# Mutating a minibinder against a Caloramator HNH endonuclease

The target was an HNH endonuclease from Caloramator, possibly a single domain of the protein.

Target sequence: MFIDPKFKIALKCKECGKFKVFDIDLFKEKLGSFHCDCKNNILNYGIKGANIILEADCVFCNKKHRLKFKVRDIIEKPLKIINCPFTDFEIIFAGKNNSVDDIISKYESDMIELLKLLGFDIQVNLRRF

Starting binder sequence: QNFHFSMSAYELGRRALRVARELKRKGRPVTIATVKRGVRRKFSGRTRRLIIDFLDELEEMLN

The two are predicted to dock like this:
């Protein structure tokens, strides 16, 4: 059985609000830092034993979070969603293949449904959120 | 109408949608006001404040 250590991780930059996606290969790099095009440091990660530690700024509570997970829980599942521990909103999406794009599309569909239920007939460029 | 929302609006909107779906399932009116009441009942603290602020922004866009 071969375990694929590659996955994508996505989160929003606190400074510019843009959604950024990064590729991680845990066999190549045990430590990493990722920056937005605006030069803000968005995400740091490191491997400690069987765990991955993620450090990222949160757009919801405006705090920096240090979060620990089993590496197995990230690389063996198609999608892992990580929530802010204070507000319980989703802040980090880790996934394989197209799973991150798929979840973003679902969130966009949910927004459209909300707007329709509230009485809007909406044509919205949701990808620019 | 065209709306421009930050990426955080998606997560906030999902929470408001949960309330809106519950209202619809119960046969209740779904409006900004009724969803805000449901949000105040269901959420607290900063979470609630962020969702209410999002709904206030939507209400302003309606007017």
């Amino acid at each position: 059985m071969f375990i694929d250590p590659k996955f994508k991780i996505a989160l929003k930059c606190k400074e510019c609000g843009k959604f950024k996606v990064f590729d991680i290969d845990l066999f190549k790099e045990k430590l990493g830092s990722f920056h937005c095009d605006c030069k803000n440091n968005i995400l740091n990660y490191g491997i400690k034993g069987a765990n991955i530690i993620l450090e990222a700024d949160c757009v919801f509570c405006n705090k920096k979070h240090r979060l620990k997970f089993k590496v197995r829980d990230i690389i063996e599942k198609p999608l892992k969603i990580i929530n802010c521990p204070f507000t319980d909103f989703e802040i980090i999406f880790a996934g394989k293949n197209n799973s991150v794009d798929d979840i973003i599309s679902k969130y966009e569909s949910d927004m459209i449904e909300l707007l329709k239920l509230l009485g809007f007939d909406i044509q919205v460029n949701l990808r620019r959120f | 109408q065209n709306f421009h929302f930050s990426m955080s609006a998606y997560e906030l909107g999902r929470r408001a949608l949960r309330v809106a779906r519950e209202l619809k399932r119960k046969g209740r009116p779904v409006t900004i006001a009724t969803v805000k009441r449901g949000v105040r009942r269901k959420f607290s603290g900063r979470t609630r404040r962020l969702i209410i602020d999002f709904l206030d922004e939507l209400e302003e866009m309606l007017n």

All structures were computed, and every statement about binding was inferred from them rather than measured.

## 1. Ala16Ser

Ala16Ser, in the binder's first helix, was predicted to diminish binding. Both side chains touched target Leu114, but serine placed a hydroxyl beside this nonpolar residue, probably a poorer match than a methyl group. The salt bridge from binder Arg15 to target Glu90 also disappeared. The starting design remained the parent sequence.

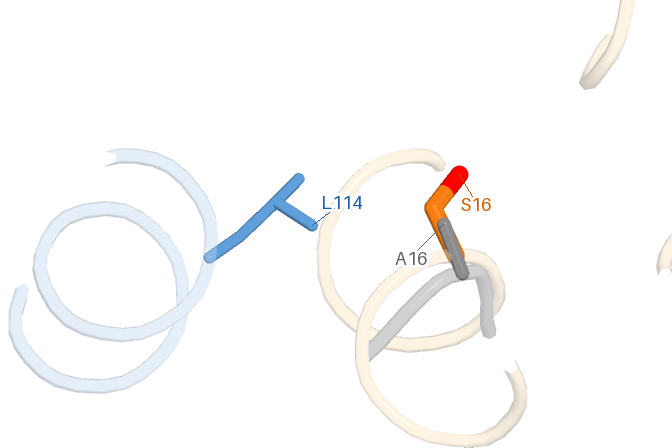
Ala16Ser beside target Leu114, with the old side chain in gray, the new one in orange and target residues in blue. Only one of the repeated predictions is pictured each time, with dashes for its possible hydrogen bonds; the discussion ignores those that don't recur across predictions.

## 2. Arg14Lys

The modelled interface deteriorated with Arg14Lys in the first helix. Arginine had formed salt bridges with target Glu90 and Asp110 and a hydrogen bond with target Tyr107. Lysine kept only the Glu90 bridge, suggesting that a compact amine could not span the partners reached by a broad guanidinium group.

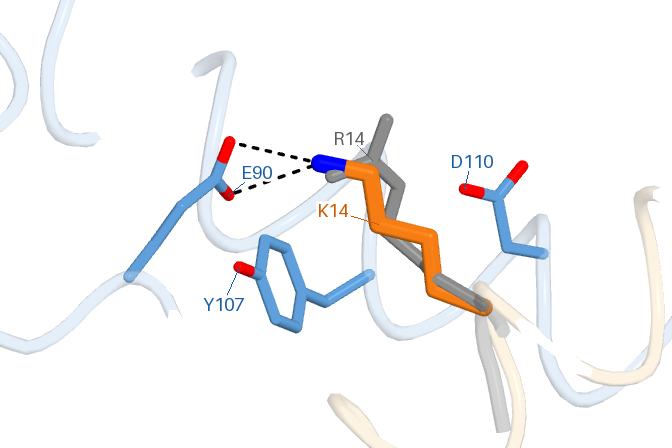
Arg14Lys with target Glu90, Tyr107 and Asp110.

## 3. Tyr10Met

Tyr10Met, also in the first helix, was predicted to boost binding. Methionine retained the contacts with target Tyr107, Glu108, Met111 and Leu126, although it gave up tyrosine's hydrogen bond to the Leu126 backbone. Its flexible chain may have fitted this surface more easily than a rigid ring, and binder Glu11 gained a hydrogen bond to the backbone of target Glu90. This mutant became the parent sequence.

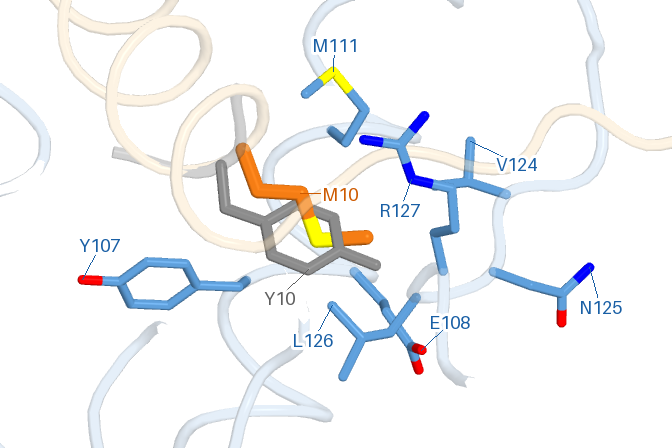
Tyr10Met with target Tyr107, Glu108, Met111 and Leu126.

## 4. Leu62Gln

With Leu62Gln, at the end of the third helix, the modelled interaction got stronger. Glutamine preserved leucine's contact with target Phe120 and added a hydrogen bond to the backbone of target Leu118. That bond plausibly helped offset the loss of backbone pairing between the binder's N-terminus and target Gln123. The mutation joined Met10 in the parent sequence.

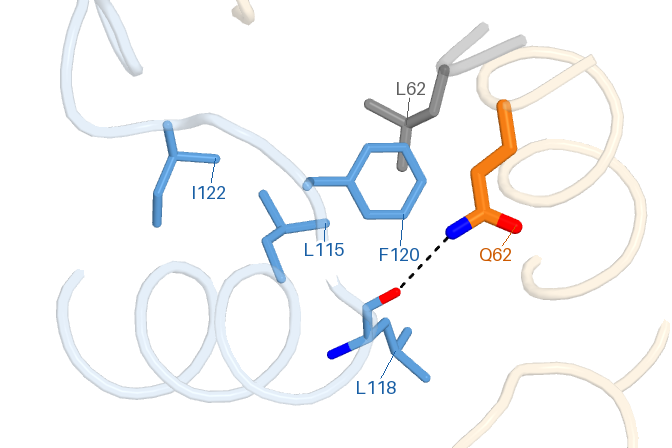
Leu62Gln with target Leu115, Leu118, Phe120 and Ile122.

## 5. Leu50His

Leu50His, in the third helix, was predicted to destabilize the complex greatly. Leucine had rested against target Phe60 and Phe89, whereas histidine reached only Phe89. The polar imidazole probably suited this aromatic patch poorly and left Phe60 less well covered, especially as binder Leu12 lost touch with it too.

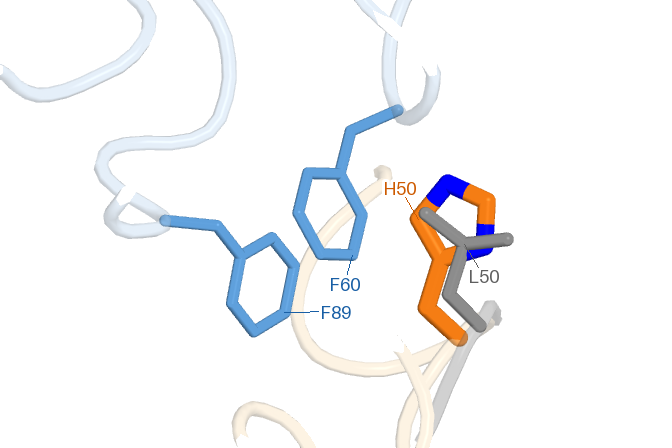
Leu50His with target Phe60 and Phe89.

## 6. Thr47Met

A large drop in predicted binding followed Thr47Met in the third helix. Both residues contacted target Phe89, but only threonine made a hydrogen bond to the backbone of target Thr87. The small hydroxyl-bearing side chain appeared to provide an anchor that a longer, nonpolar one could not replace.

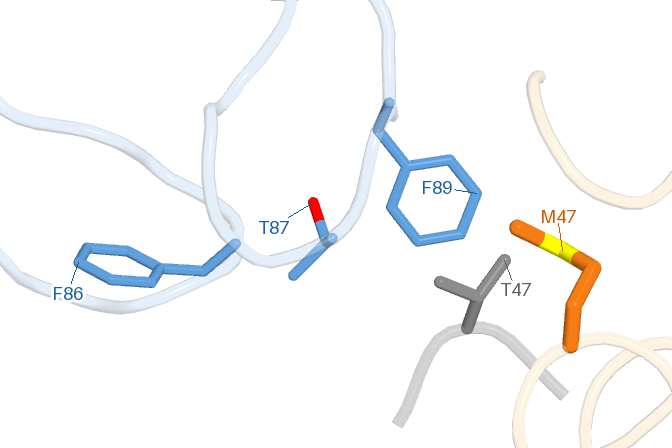
Thr47Met with target Phe86, Thr87 and Phe89.

## 7. Leu17Val

The first-helix mutation Leu17Val was predicted to be strongly deleterious. Valine touched the same target residues as leucine, Asp110, Glu113 and Leu114, so the local contacts did not explain the result. Its shorter reach and lower helix propensity may have contributed, as may the loss of the salt bridge between binder Glu11 and target Lys12.

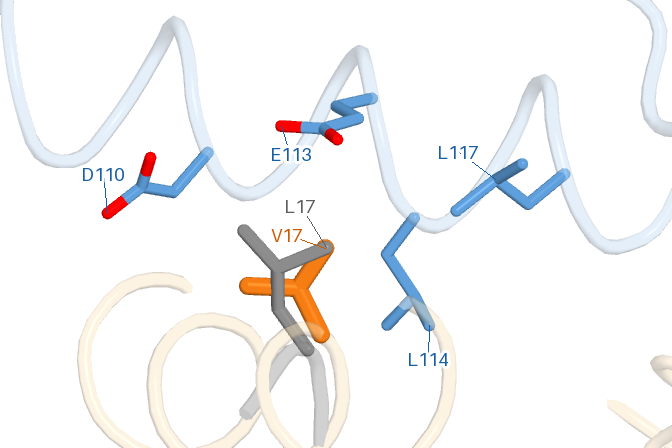
Leu17Val with target Asp110, Glu113, Leu114 and Leu117.

## 8. Ala16His

The modelled interface deteriorated sharply with Ala16His. Histidine still met target Leu114, but farther along the first helix, binder Met7 lost target Phe93 and binder Met10 lost target Tyr107. The bulky ring may have nudged the helix. Together with the serine mutant, this suggested a site suited to a small, nonpolar residue.

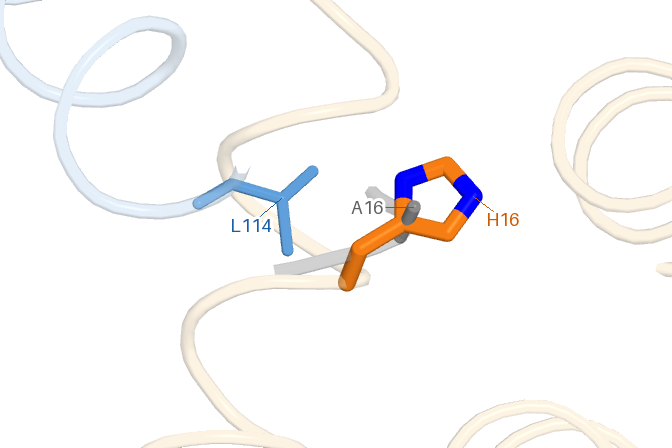
Ala16His beside target Leu114.

## 9. Phe3Met

Phe3Met, in the binder's N-terminal loop, was predicted to be neutral. Phenylalanine had contacted target Ile122 and Leu126, and methionine kept only Ile122. A flexible hydrophobic chain apparently sufficed here, but it offered no advantage, so the parent sequence retained Phe3.

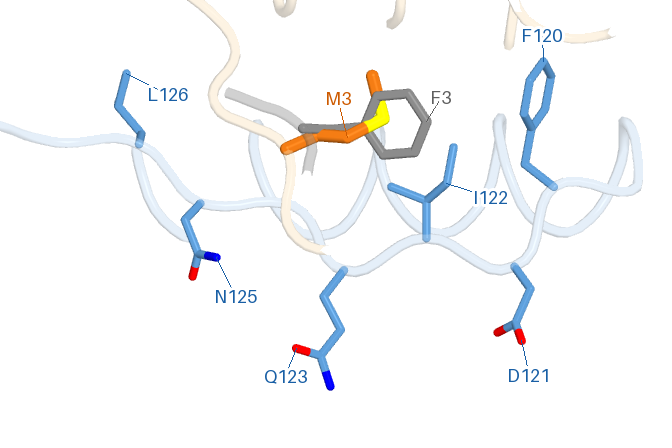
Phe3Met with target Phe120, Ile122 and Leu126.

## 10. Glu11Phe

The modelled interaction got much weaker with Glu11Phe in the first helix. The ring kept contacts with target Phe60, Glu90 and Tyr107 and added Phe93, but forfeited the salt bridge to target Lys12 and the hydrogen bond to the Glu90 backbone. These polar links seemed to matter more than extra aromatic contact, even though glutamate had sat near the like charge of Glu90.

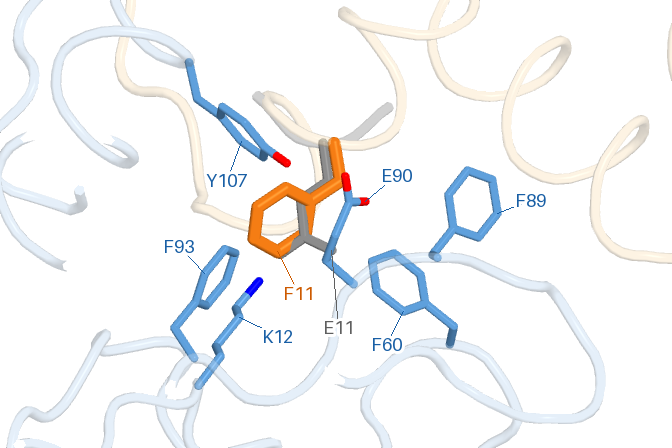
Glu11Phe with target Lys12, Phe60, Glu90, Phe93 and Tyr107.

## 11. Arg14Tyr

Arg14Tyr was predicted to diminish binding substantially. Tyrosine lay against target Tyr107 but lost the hydrogen bond to it, along with the salt bridges to target Glu90 and Asp110. Removing a positive charge from near target Lys106 evidently did not compensate. As with lysine, the result pointed to the value of arginine's full polar network.

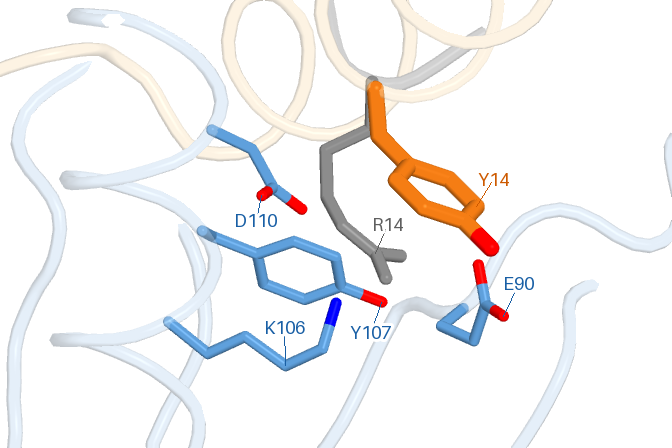
Arg14Tyr with target Glu90, Lys106, Tyr107 and Asp110.

## 12. Arg46Phe

In the third helix, Arg46Phe was predicted to be deleterious. Arginine had contacted target Phe60 and Thr87 and donated a hydrogen bond to the Phe60 backbone. Phenylalanine merely grazed these residues and Cys61, suggesting that this loop was better engaged by a long hydrogen-bond donor.

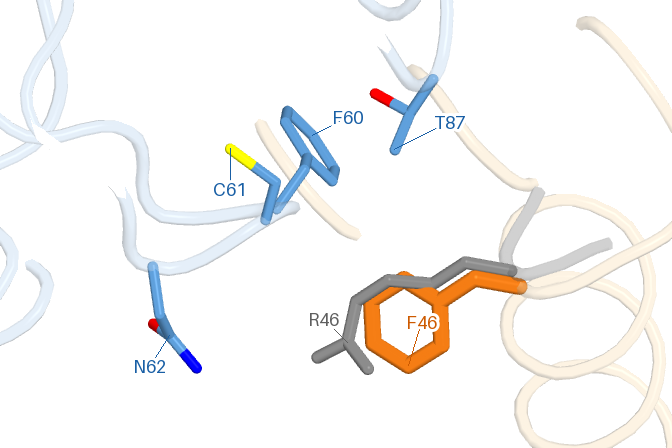
Arg46Phe with target Phe60, Cys61 and Thr87.

## 13. Ile51Val

The modelled interface was essentially unchanged by Ile51Val in the third helix. Isoleucine had leaned against target Phe89, which the shorter valine only brushed. The contact was probably dispensable because binder Leu12, Thr47 and Leu50 also covered that ring. The parent sequence kept isoleucine.

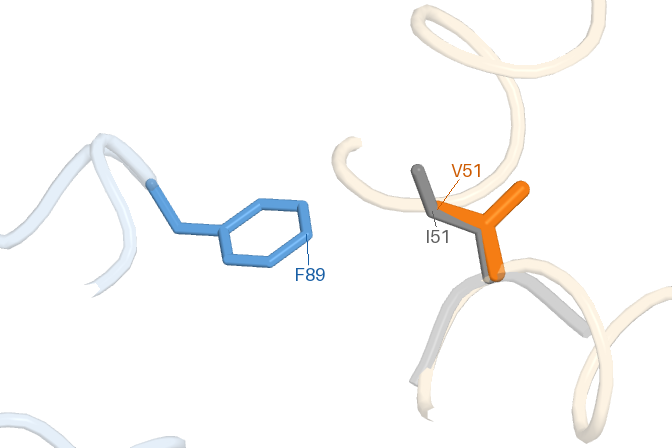
Ile51Val beside target Phe89.

## 14. Leu50Tyr

Leu50Tyr left predicted binding about the same. Tyrosine gave up leucine's contact with target Phe89, but stayed against target Phe60 and formed a hydrogen bond to its backbone. The exchange may have balanced out, and the contrast with histidine suggested that Phe60 was the more important partner. Leucine was retained.

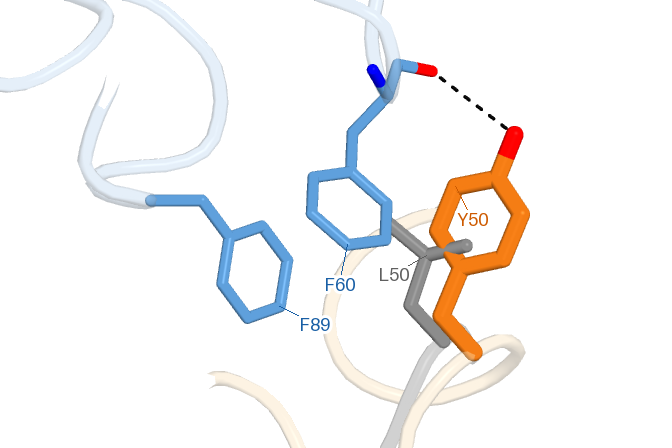
Leu50Tyr with target Phe60 and Phe89.

## 15. Phe3Trp

Phe3Trp was predicted to destabilize the complex severely. Whereas phenylalanine had reached target Ile122 and Leu126, tryptophan found no lasting partner on the target. Since methionine had been tolerated, the larger indole may simply have been too bulky to settle beside Ile122.

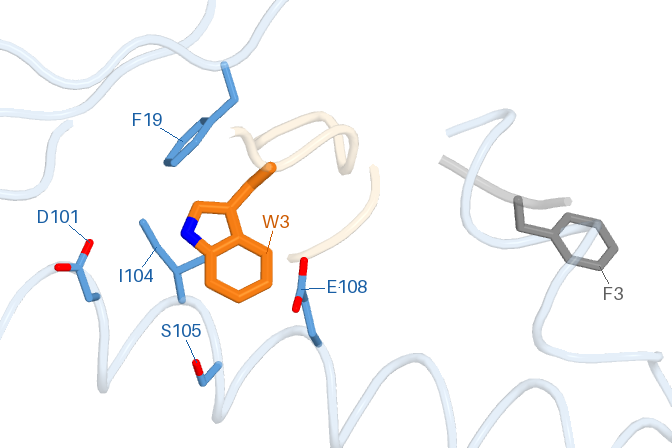
Phe3Trp, with the old binder superimposed on the new pose and target Phe19, Ile104, Ser105 and Glu108 drawn.

## 16. Ser8Arg

Near the start of the first helix, Ser8Arg made the modelled interaction far weaker. Arginine touched target Phe60, as serine had, but binder Glu11 lost its salt bridge to target Lys12 and binder Met10 lost target Met111. A long, positive side chain may have crowded the site or repelled Lys12.

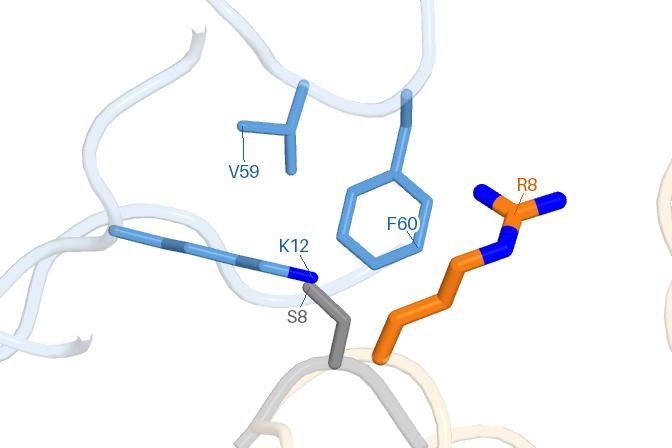
Ser8Arg with target Lys12, Val59 and Phe60.

## 17. Met7Gln

Predicted binding fell steeply with Met7Gln in the first helix. Methionine had nestled among target Lys12, Phe19, Phe93 and Tyr107. Glutamine left this largely aromatic cluster, instead touching target Gly17 while its backbone formed a hydrogen bond with Lys12. The pocket apparently preferred a nonpolar occupant to an amide of similar length.

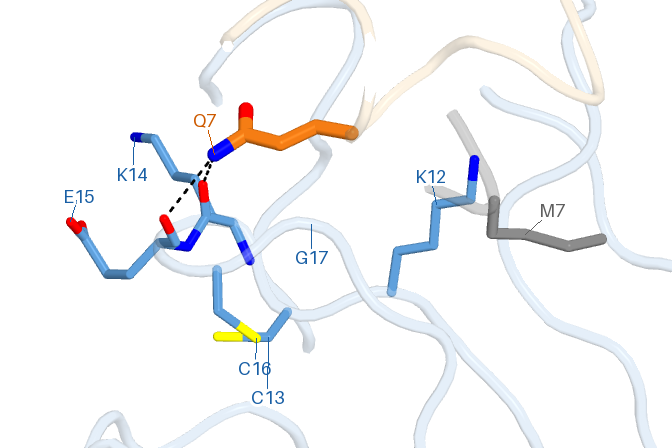
Met7Gln, with the old binder superimposed on the new pose and target Lys12 to Gly17 drawn.

## 18. Met10Tyr

Met10Tyr restored the original first-helix residue, now alongside Gln62, and the modelled interface deteriorated markedly. Both side chains contacted target Tyr107, Glu108 and Met111, and tyrosine did not recover its earlier hydrogen bond to target Leu126. The contacts did little to explain so large an effect, but its direction agreed with the third mutant.

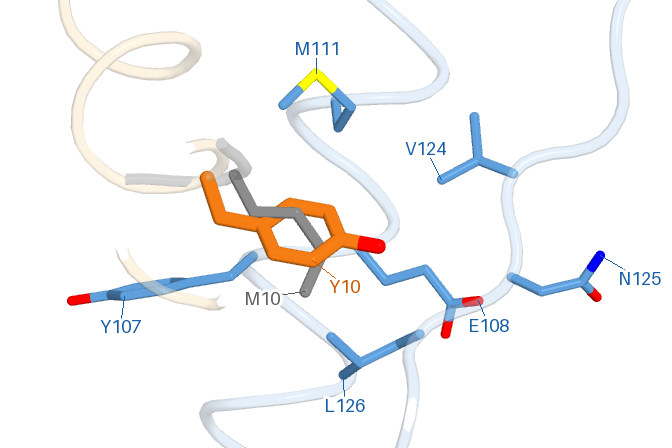
Met10Tyr with target Tyr107, Glu108, Met111 and Leu126.

## The best design and what the predictions favored

The best design carried Tyr10Met and Leu62Gln. It was predicted to bind far better than the starting sequence, through a confidently modelled interface.

Final binder sequence: QNFHFSMSAMELGRRALRVARELKRKGRPVTIATVKRGVRRKFSGRTRRLIIDFLDELEEMQN

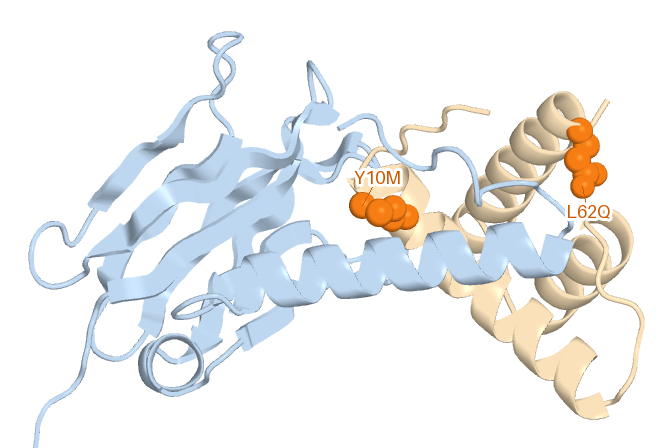
The final complex, with the target in pale blue, the binder in pale orange and the Met10 and Gln62 side chains as orange spheres.

Along the binder's first helix, the predictions favored flexible, nonpolar methionines at position 7, in the target's aromatic pocket, and at position 10, beside target Tyr107 and Met111. Position 8 was better left small, and target Leu114 was best faced by alanine at 16 and leucine at 17. Charge was favored where it had specific partners: binder Glu11 with target Lys12, and binder Arg14 with target Glu90 and Asp110.

In the third helix, the models favored side chains able to hydrogen-bond to the target backbone: Arg46 to Phe60, Thr47 to Thr87 and Gln62 to Leu118. Binder position 50 did best with a residue that covered target Phe60, either leucine or tyrosine. Position 51 tolerated valine, and position 3 in the N-terminal loop tolerated methionine.

The predictions argued against extra bulk at binder positions 3, 8 and 16, against glutamine at 7, serine at 16 or histidine at 50, and against shortening Leu17. They also consistently disfavored trading the polar links at 11, 14, 46 and 47 for aromatic or other nonpolar contact.